Q: The target is a DUF995 domain-containing protein from Hyphomicrobiales, possibly just one domain of it, with this sequence: MAWLKPSILLAATVGTLAAGTASAQTMTSPEIRATLEGNSISNEDEIQYFNPDGTTIYQKGSKSVSGRWRIDGYKLCSDVSTDVRLLDSGGKGKVWQCHAVMGDRKRIAFLIEGHAYSWTVSEGKKVR

The starting design is an 84-residue minibinder: GKYLIEYDEKRKVLFILSQKNGRFRIFDTVTGKLLFTMDVSFFLPDRKQKNFDFATKQIGDTFFIYDKKSGILFRPLIEVLLNQ

Predicted structure:
Amino acid sequence: MAWLKPSILLAATVGTLAAGTASAQTMTSPEIRATLEGNSISNEDEIQYFNPDGTTIYQKGSKSVSGRWRIDGYKLCSDVSTDVRLLDSGGKGKVWQCHAVMGDRKRIAFLIEGHAYSWTVSEGKKVR
Amino acid sequence: GKYLIEYDEKRKVLFILSQKNGRFRIFDTVTGKLLFTMDVSFFLPDRKQKNFDFATKQIGDTFFIYDKKSGILFRPLIEVLLNQ
């Protein structure tokens, strides 16, 4: 960490910092778990809850699909999230999709085929 | 608008960050292909903010992006971004 302070003039920018500055980062397995386990993520029309028992509930509009999730290295894996081909299947033909995650405890993005798909994190179960 | 540009000779990639709108891109310098893109402003307090004052520095496997206005430090691992 010392490299950041002396080498890029962060002392000047630190003089203007807001207290409690969050950092957005490529997340490790523990960071993904700390962010998502027991919590929900949402965007404009989707929400997903990550139950500590490894189950998950994904909702879009009036649709609700239950499935499973796990963390594998840098990646969050789920058999229901973000795969539009499975939205209306009710879990039939579920396929695990695994994506790297970046962000912080409040805002994350899944990295999929060179793009970042953004979600807001909310504490607790926010699905209905 | 202004751009922050860095070249990684070992990886043969070009990093480009727009100060105008926060769009971050990584290009393959051999093929010219866009390898990764993301809107960094999503992770900032004011998502509608334009005309940023970022600083960047590549150190090892991390491409640091610092937003001087909000104090948010973004620390992506380059290999994670490129293996999507």

Where do they meet?

A: All structures and outcomes here are computed predictions, with nothing measured in a laboratory. The binder's seventh strand runs along target residues Ala22 to Thr26, while its fourth strand meets target Leu111 and Gly114 to Ala116. A binder loop carrying Phe42 and Phe43 lies against a surface that includes target Met102, Arg107 and Ser118.

Q: Call the best design so far the template, and make each substitution on it. What does Phe43→Thr + Lys57→His do?

A: Computed binding goes down sharply. The binder's Phe43 sits against target Ala24, Met102, Gly103, Arg107 and Ile108, whereas Lys57, in the fifth strand, has no stable contact. The variant has no reliable bound position. Threonine probably covers too little of that largely nonpolar patch, though the two substitutions are not separated.

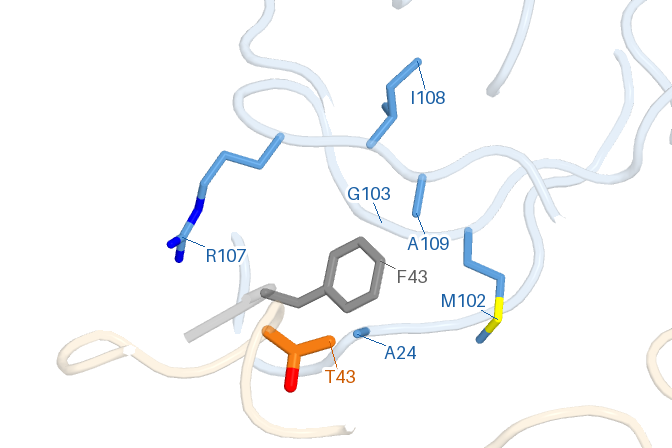
Phe43→Thr near target Ala24, Met102 and Ile108, with the old side chain gray, the new one orange and target residues blue. Throughout, dashed lines are the polar contacts of just the one model drawn; the text counts only contacts that most of the models share.

Q: What about Phe43→Met + Arg75→Lys?

A: The calculation strongly disfavors it and cannot place the binder with confidence. Methionine is hydrophobic but lacks the flat ring, and lysine may not reproduce Arg75's hydrogen bonds to target Ser23 and Gln25. This design alone cannot apportion the loss.

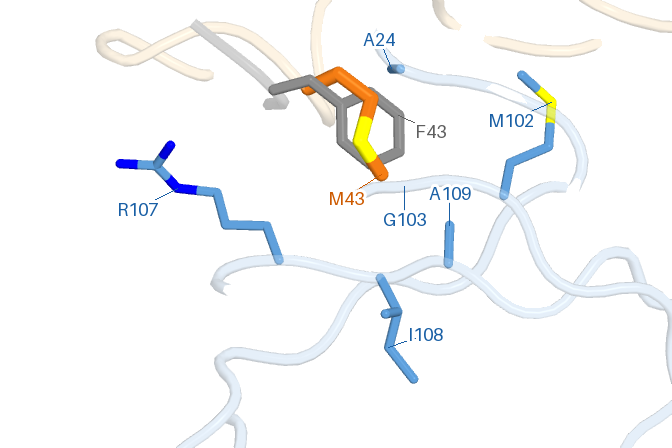
Phe43→Met beside target Met102, Gly103 and Arg107.

Q: And Phe74→Lys?

A: It is predicted to be very damaging. Phe74, in the binder's seventh strand, rests on target Ala24 and Met102, and with lysine no dependable complex emerges. A charged group likely pays too much to shed its water beside these nonpolar residues.

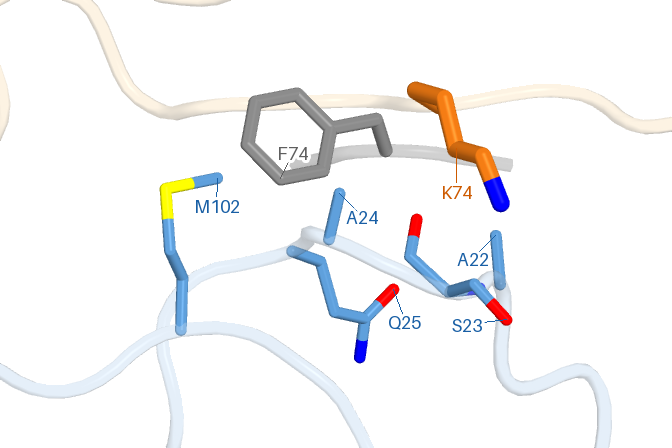
Phe74→Lys with target Ala24, Gln25 and Met102.

Q: How does Pro76→Tyr fare?

A: It is predicted to be tolerated, without displacing the template. Proline only grazes target Thr26 and Met102. Tyrosine lies against both, as well as Gln25, and binder Arg75 gains a backbone hydrogen bond with Thr26. The contacts do not explain why these additions bring no net gain.

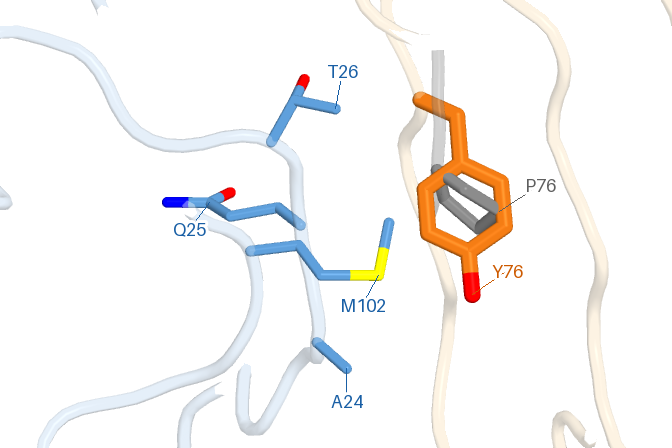
Pro76→Tyr alongside target Gln25, Thr26 and Met102.

Q: What happens with Phe43→Tyr?

A: The modelled interaction gets much weaker, and the binder's placement becomes uncertain. Only a hydroxyl is added, which suggests that the patch around target Met102, Gly103 and Ile108 lacks either room or a hydrogen-bond partner for it.

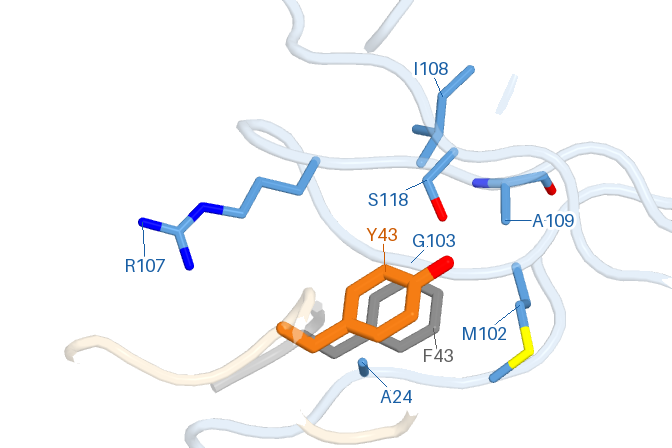
Phe43→Tyr among target Met102, Gly103, Ile108 and Ser118.

Q: And Phe43→Tyr + Arg75→Lys?

A: Computed binding falls steeply, with no trustworthy arrangement from which to read new contacts. The tyrosine is enough to cause a large loss alone, so this says little about lysine beside target Gln25.

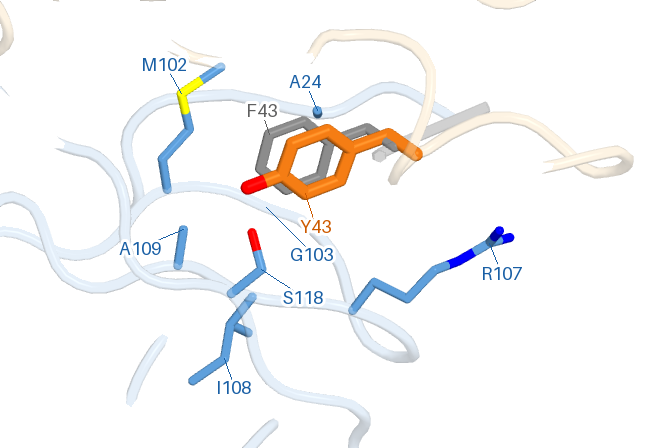
Phe43→Tyr from the paired substitution, near target Ala24, Met102 and Arg107.

Q: What comes of Leu17→Val + Ile72→Val?

A: The modelled interaction gets stronger, and this design becomes the template. Binder position 17, in the second strand, has no consistent target contact before or after. Val72, in the seventh, touches target Ala22 as isoleucine does. Valine suits strands and might help the binder's own fold, but the contacts do not explain the gain, and neither substitution can take sole credit.

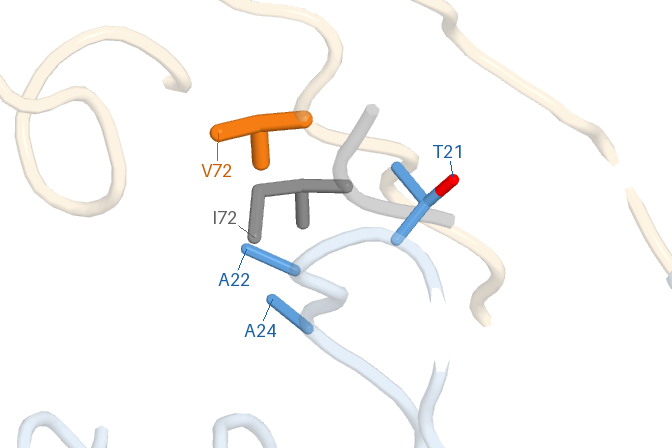
Ile72→Val next to target Thr21, Ala22 and Ala24.

Q: With both valines in place, what does Arg47→Lys + Arg75→Lys do?

A: Computed binding stays about level, so the template keeps its arginines. Binder Arg47 lies against the similarly charged target Arg107, which Lys47 only brushes, and binder Phe43 gains a backbone hydrogen bond to that residue. Lys75 preserves the backbone pairing with target Ala24 and the hydrogen bond to Gln25. This suggests that the earlier losses involving Lys75 come mainly from position 43.

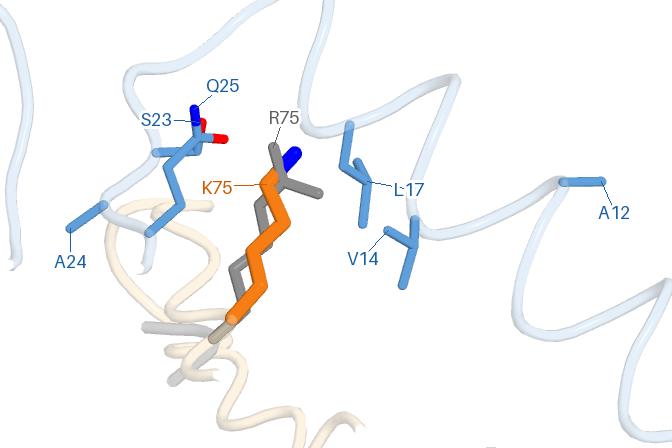
Arg75→Lys beside target Ser23, Ala24 and Gln25.

Q: What about Met38→Ala?

A: This is strongly disfavored by the calculation. Met38 reaches from the binder's fourth strand to target Ala116, which alanine scarcely meets. Binder Thr37 gains a backbone hydrogen bond with Ala116, but binder Pro76 and Leu77 lose their packing against target Met102 and Thr26, respectively. The long side chain may therefore help seat the wider interface.

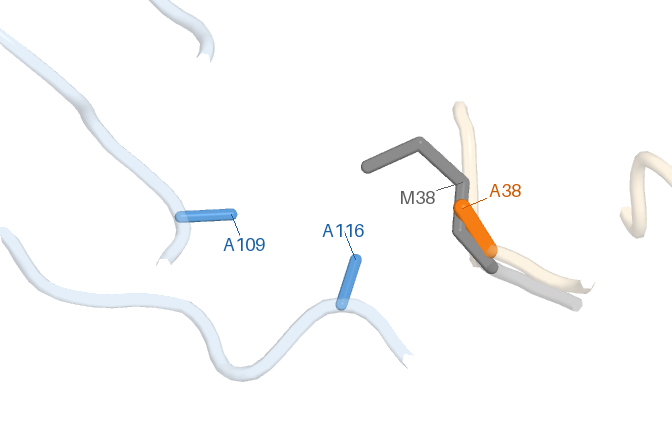
Met38→Ala facing target Ala109 and Ala116.

Q: And Lys57→Glu?

A: The charge reversal is predicted to be tolerated, and the template stays. Lysine has no regular target partner, while glutamate touches target Ile8. Binder Ala55, Ile59 and Tyr66 also pick up contacts with target Ile8 or Leu9. Touching this N-terminal segment apparently adds little.

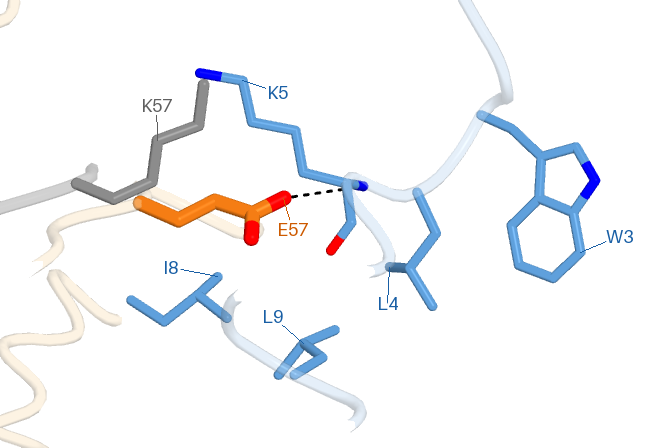
Lys57→Glu near target Lys5, Ile8 and Leu9.

Q: How does Phe43→Gly + Val80→Ser turn out?

A: Computed binding drops far below the template's, and no clear docking emerges. Glycine removes the ring that covers target Ala24, Gly103, Arg107 and Ile108, and may loosen the loop. Serine puts a polar group where the binder's helix meets target Thr26. Losing the ring is a likely cause, but the serine's share is unknown.

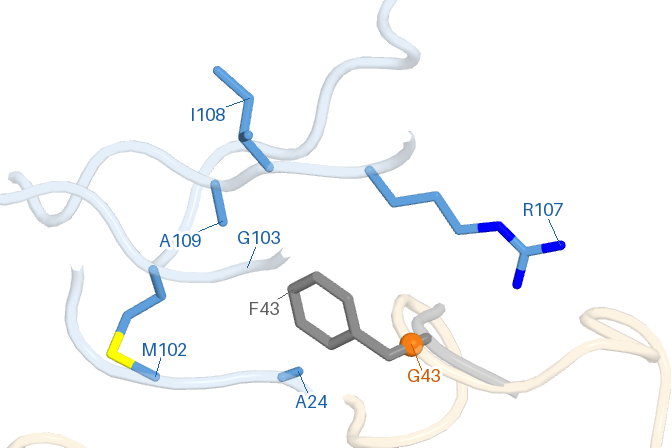
Phe43→Gly, overlaid on the template's pose, with target Ala24, Gly103 and Ile108.

Q: What does Phe36→Asn + Phe74→Trp give?

A: A much weaker modelled interaction, with the binder's position unresolved. Phe36, in the fourth strand, covers target Leu111 and Gly114, a surface that small, polar asparagine probably suits poorly. Tryptophan may also crowd target Ala24 and Met102. Either or both could be responsible.

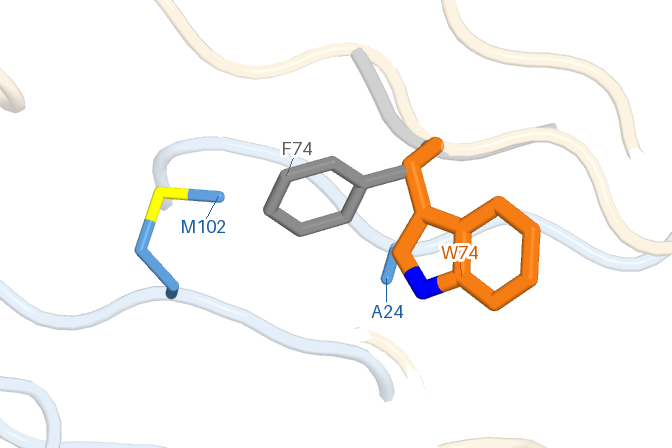
Phe74→Trp, superimposed on the template's pose, beside target Ala24 and Met102.

Q: And Lys68→Met?

A: Computed binding hardly moves, and the substitution is not carried forward. Neither side chain at this binder loop position engages the target consistently, which may be why losing the charge matters so little.

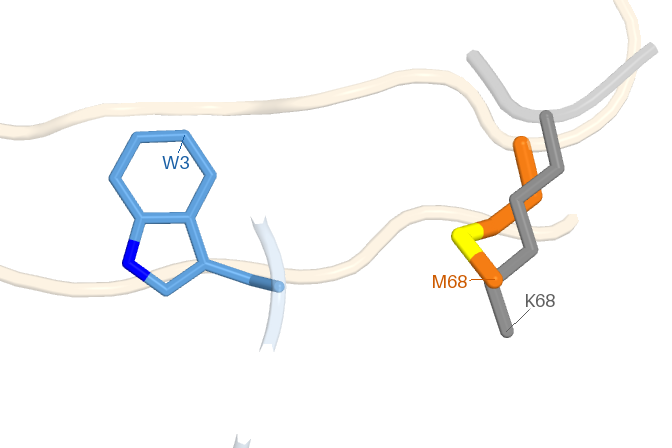
Lys68→Met shown with target Trp3.

Q: What about Phe42→His + Arg47→Phe?

A: The pair is predicted to be highly damaging. Binder Phe42 spans target Arg107, Ser118 and Trp119, whereas histidine keeps only Ser118, to which it hydrogen-bonds. Phe47 finds no lasting partner. The backbone hydrogen bonds from binder positions 42 and 44 to Arg107 disappear, as does Leu77's packing on target Thr26. A loosened loop seems to outweigh both the removal of a like charge near Arg107 and Phe43's new contact with target Ala109, though neither substitution is isolated.

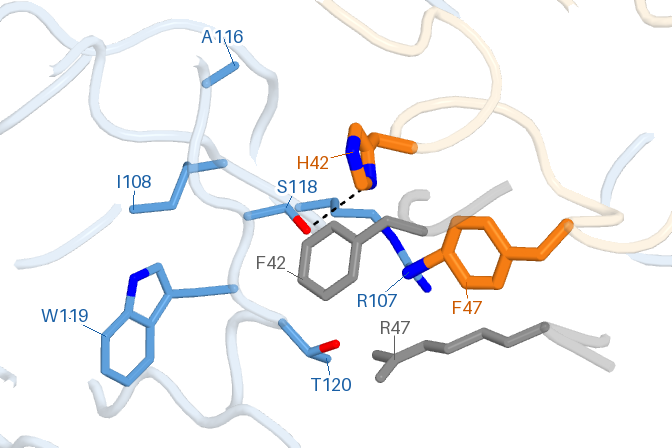
Phe42→His + Arg47→Phe around target Arg107, Ser118 and Trp119.

Q: How does Phe43→Trp + Arg75→Leu do?

A: The calculation disfavors it heavily. Tryptophan keeps the template ring's contacts and adds target Met102 and Ala109. Leucine retains the backbone pairing with target Ala24 but loses the hydrogen bond and packing with Gln25. The cost could lie in that loss, in a strained fit of the larger ring, or in both.

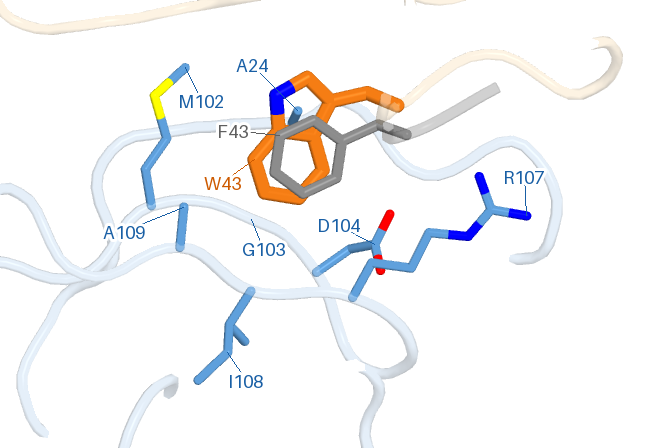
Phe43→Trp among target Met102, Arg107, Ile108 and Ala109.

Q: And Phe36→Ala?

A: Computed binding goes down a long way, leaving no convincing bound arrangement. As a lone substitution, it points to the importance of the binder's ring, presumably because a methyl group cannot cover target Leu111 and Gly114.

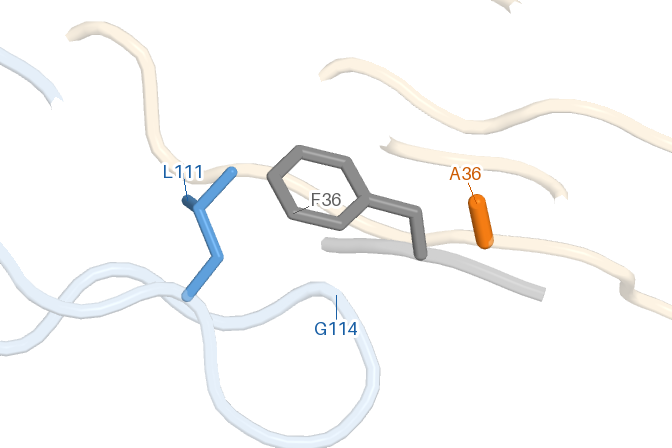
Phe36→Ala opposite target Leu111 and Gly114.

Q: What happens with Pro76→Leu?

A: Computed binding goes up markedly, making this the new template. Proline contacts target Met102, while leucine reaches Thr26 as well, and binder Arg75 gains a backbone hydrogen bond with Thr26. Some packing is lost: binder Phe42 on target Trp119, Phe74 on Met102, and Leu77 on Thr26. Removing proline may let the strand pair further along the target. However, tyrosine brings the same bond to the earlier template without a gain, so leucine's size and shape probably matter too.

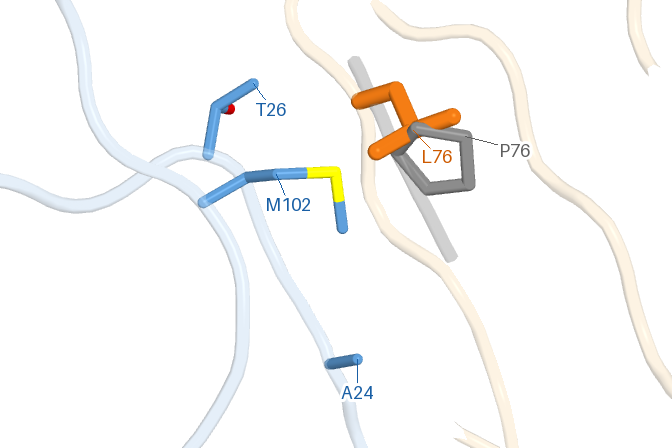
Pro76→Leu beside target Ala24, Thr26 and Met102.

Q: On that template, what does Tyr66→Met + Gln84→Thr do?

A: The modelled interaction is about as strong, and the template stands. Binder position 66, in the sixth strand, has no persistent target contact either way. Thr84 keeps glutamine's contacts with target Leu111 and Glu113, adds Ile112, and hydrogen-bonds to the backbones of Glu113 and Gly114. Binder Leu76 meanwhile loses target Met102, which may offset those gains.

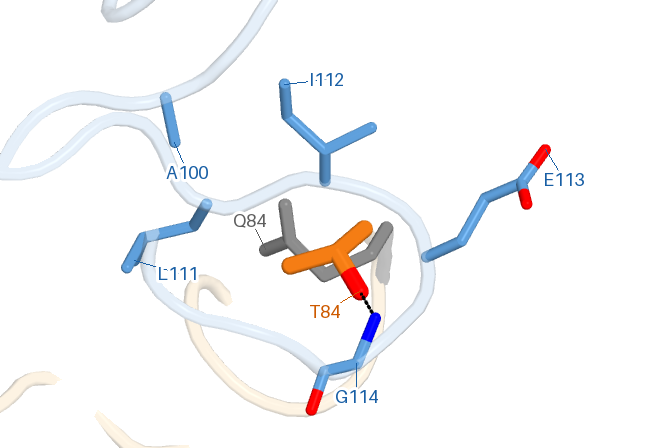
Gln84→Thr near target Leu111, Ile112, Glu113 and Gly114.

Q: And Phe74→Val + Arg75→Gly?

A: It is predicted to be severely damaging, and the binder cannot be placed reliably. In the template, Phe74 rests on target Ala24, while Arg75 pairs with the backbones of target Ala24 and Thr26 and hydrogen-bonds to Gln25. Valine offers less surface, and glycine removes a side chain and may destabilize the strand. Their separate effects are unknown.

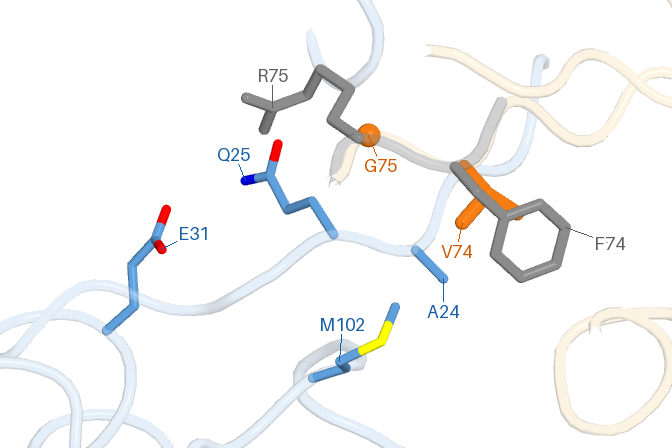
Phe74→Val + Arg75→Gly with target Ala24, Gln25, Glu31 and Met102.

Q: Which design comes out best overall?

A: The one carrying Leu17→Val + Ile72→Val + Pro76→Leu. Its computed binding is far stronger than the starting design's, and its interface is predicted with confidence. Its sequence is: GKYLIEYDEKRKVLFIVSQKNGRFRIFDTVTGKLLFTMDVSFFLPDRKQKNFDFATKQIGDTFFIYDKKSGVLFRLLIEVLLNQ

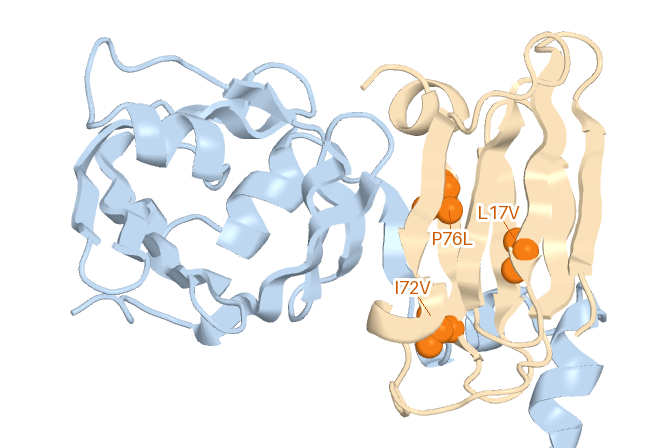
The whole final complex, with the target pale blue, the binder pale orange and the side chains that differ from the start as orange spheres.

Q: So what does this target want from a binder?

A: The predictions favor backbone pairing supported by well-fitted hydrophobic side chains. Binder Leu73 and Arg75 pair with the target's Ala22 to Thr26 stretch, and binder Thr37 with target Gly114. Along the seventh strand, leucine is favored over proline at 76, and arginine or lysine at 75 can hydrogen-bond to target Gln25. The valines at binder positions 17 and 72 are supported only as a pair.

The calculation also favors keeping the binder's Phe36 over target Leu111, Met38 against Ala116, Phe74 on Ala24, and Phe43 in the patch around Met102 and Ile108, where even tyrosine is disfavored. Binder Phe42 and the loop's backbone bonds to target Arg107 look worth preserving, on less direct evidence.

The predictions argue against trimming binder positions 36 or 38 to alanine, putting lysine at 74, or adding polarity at 43. Extra contacts at the binder's tail or with the target's N-terminal segment bring no clear computed benefit in these designs.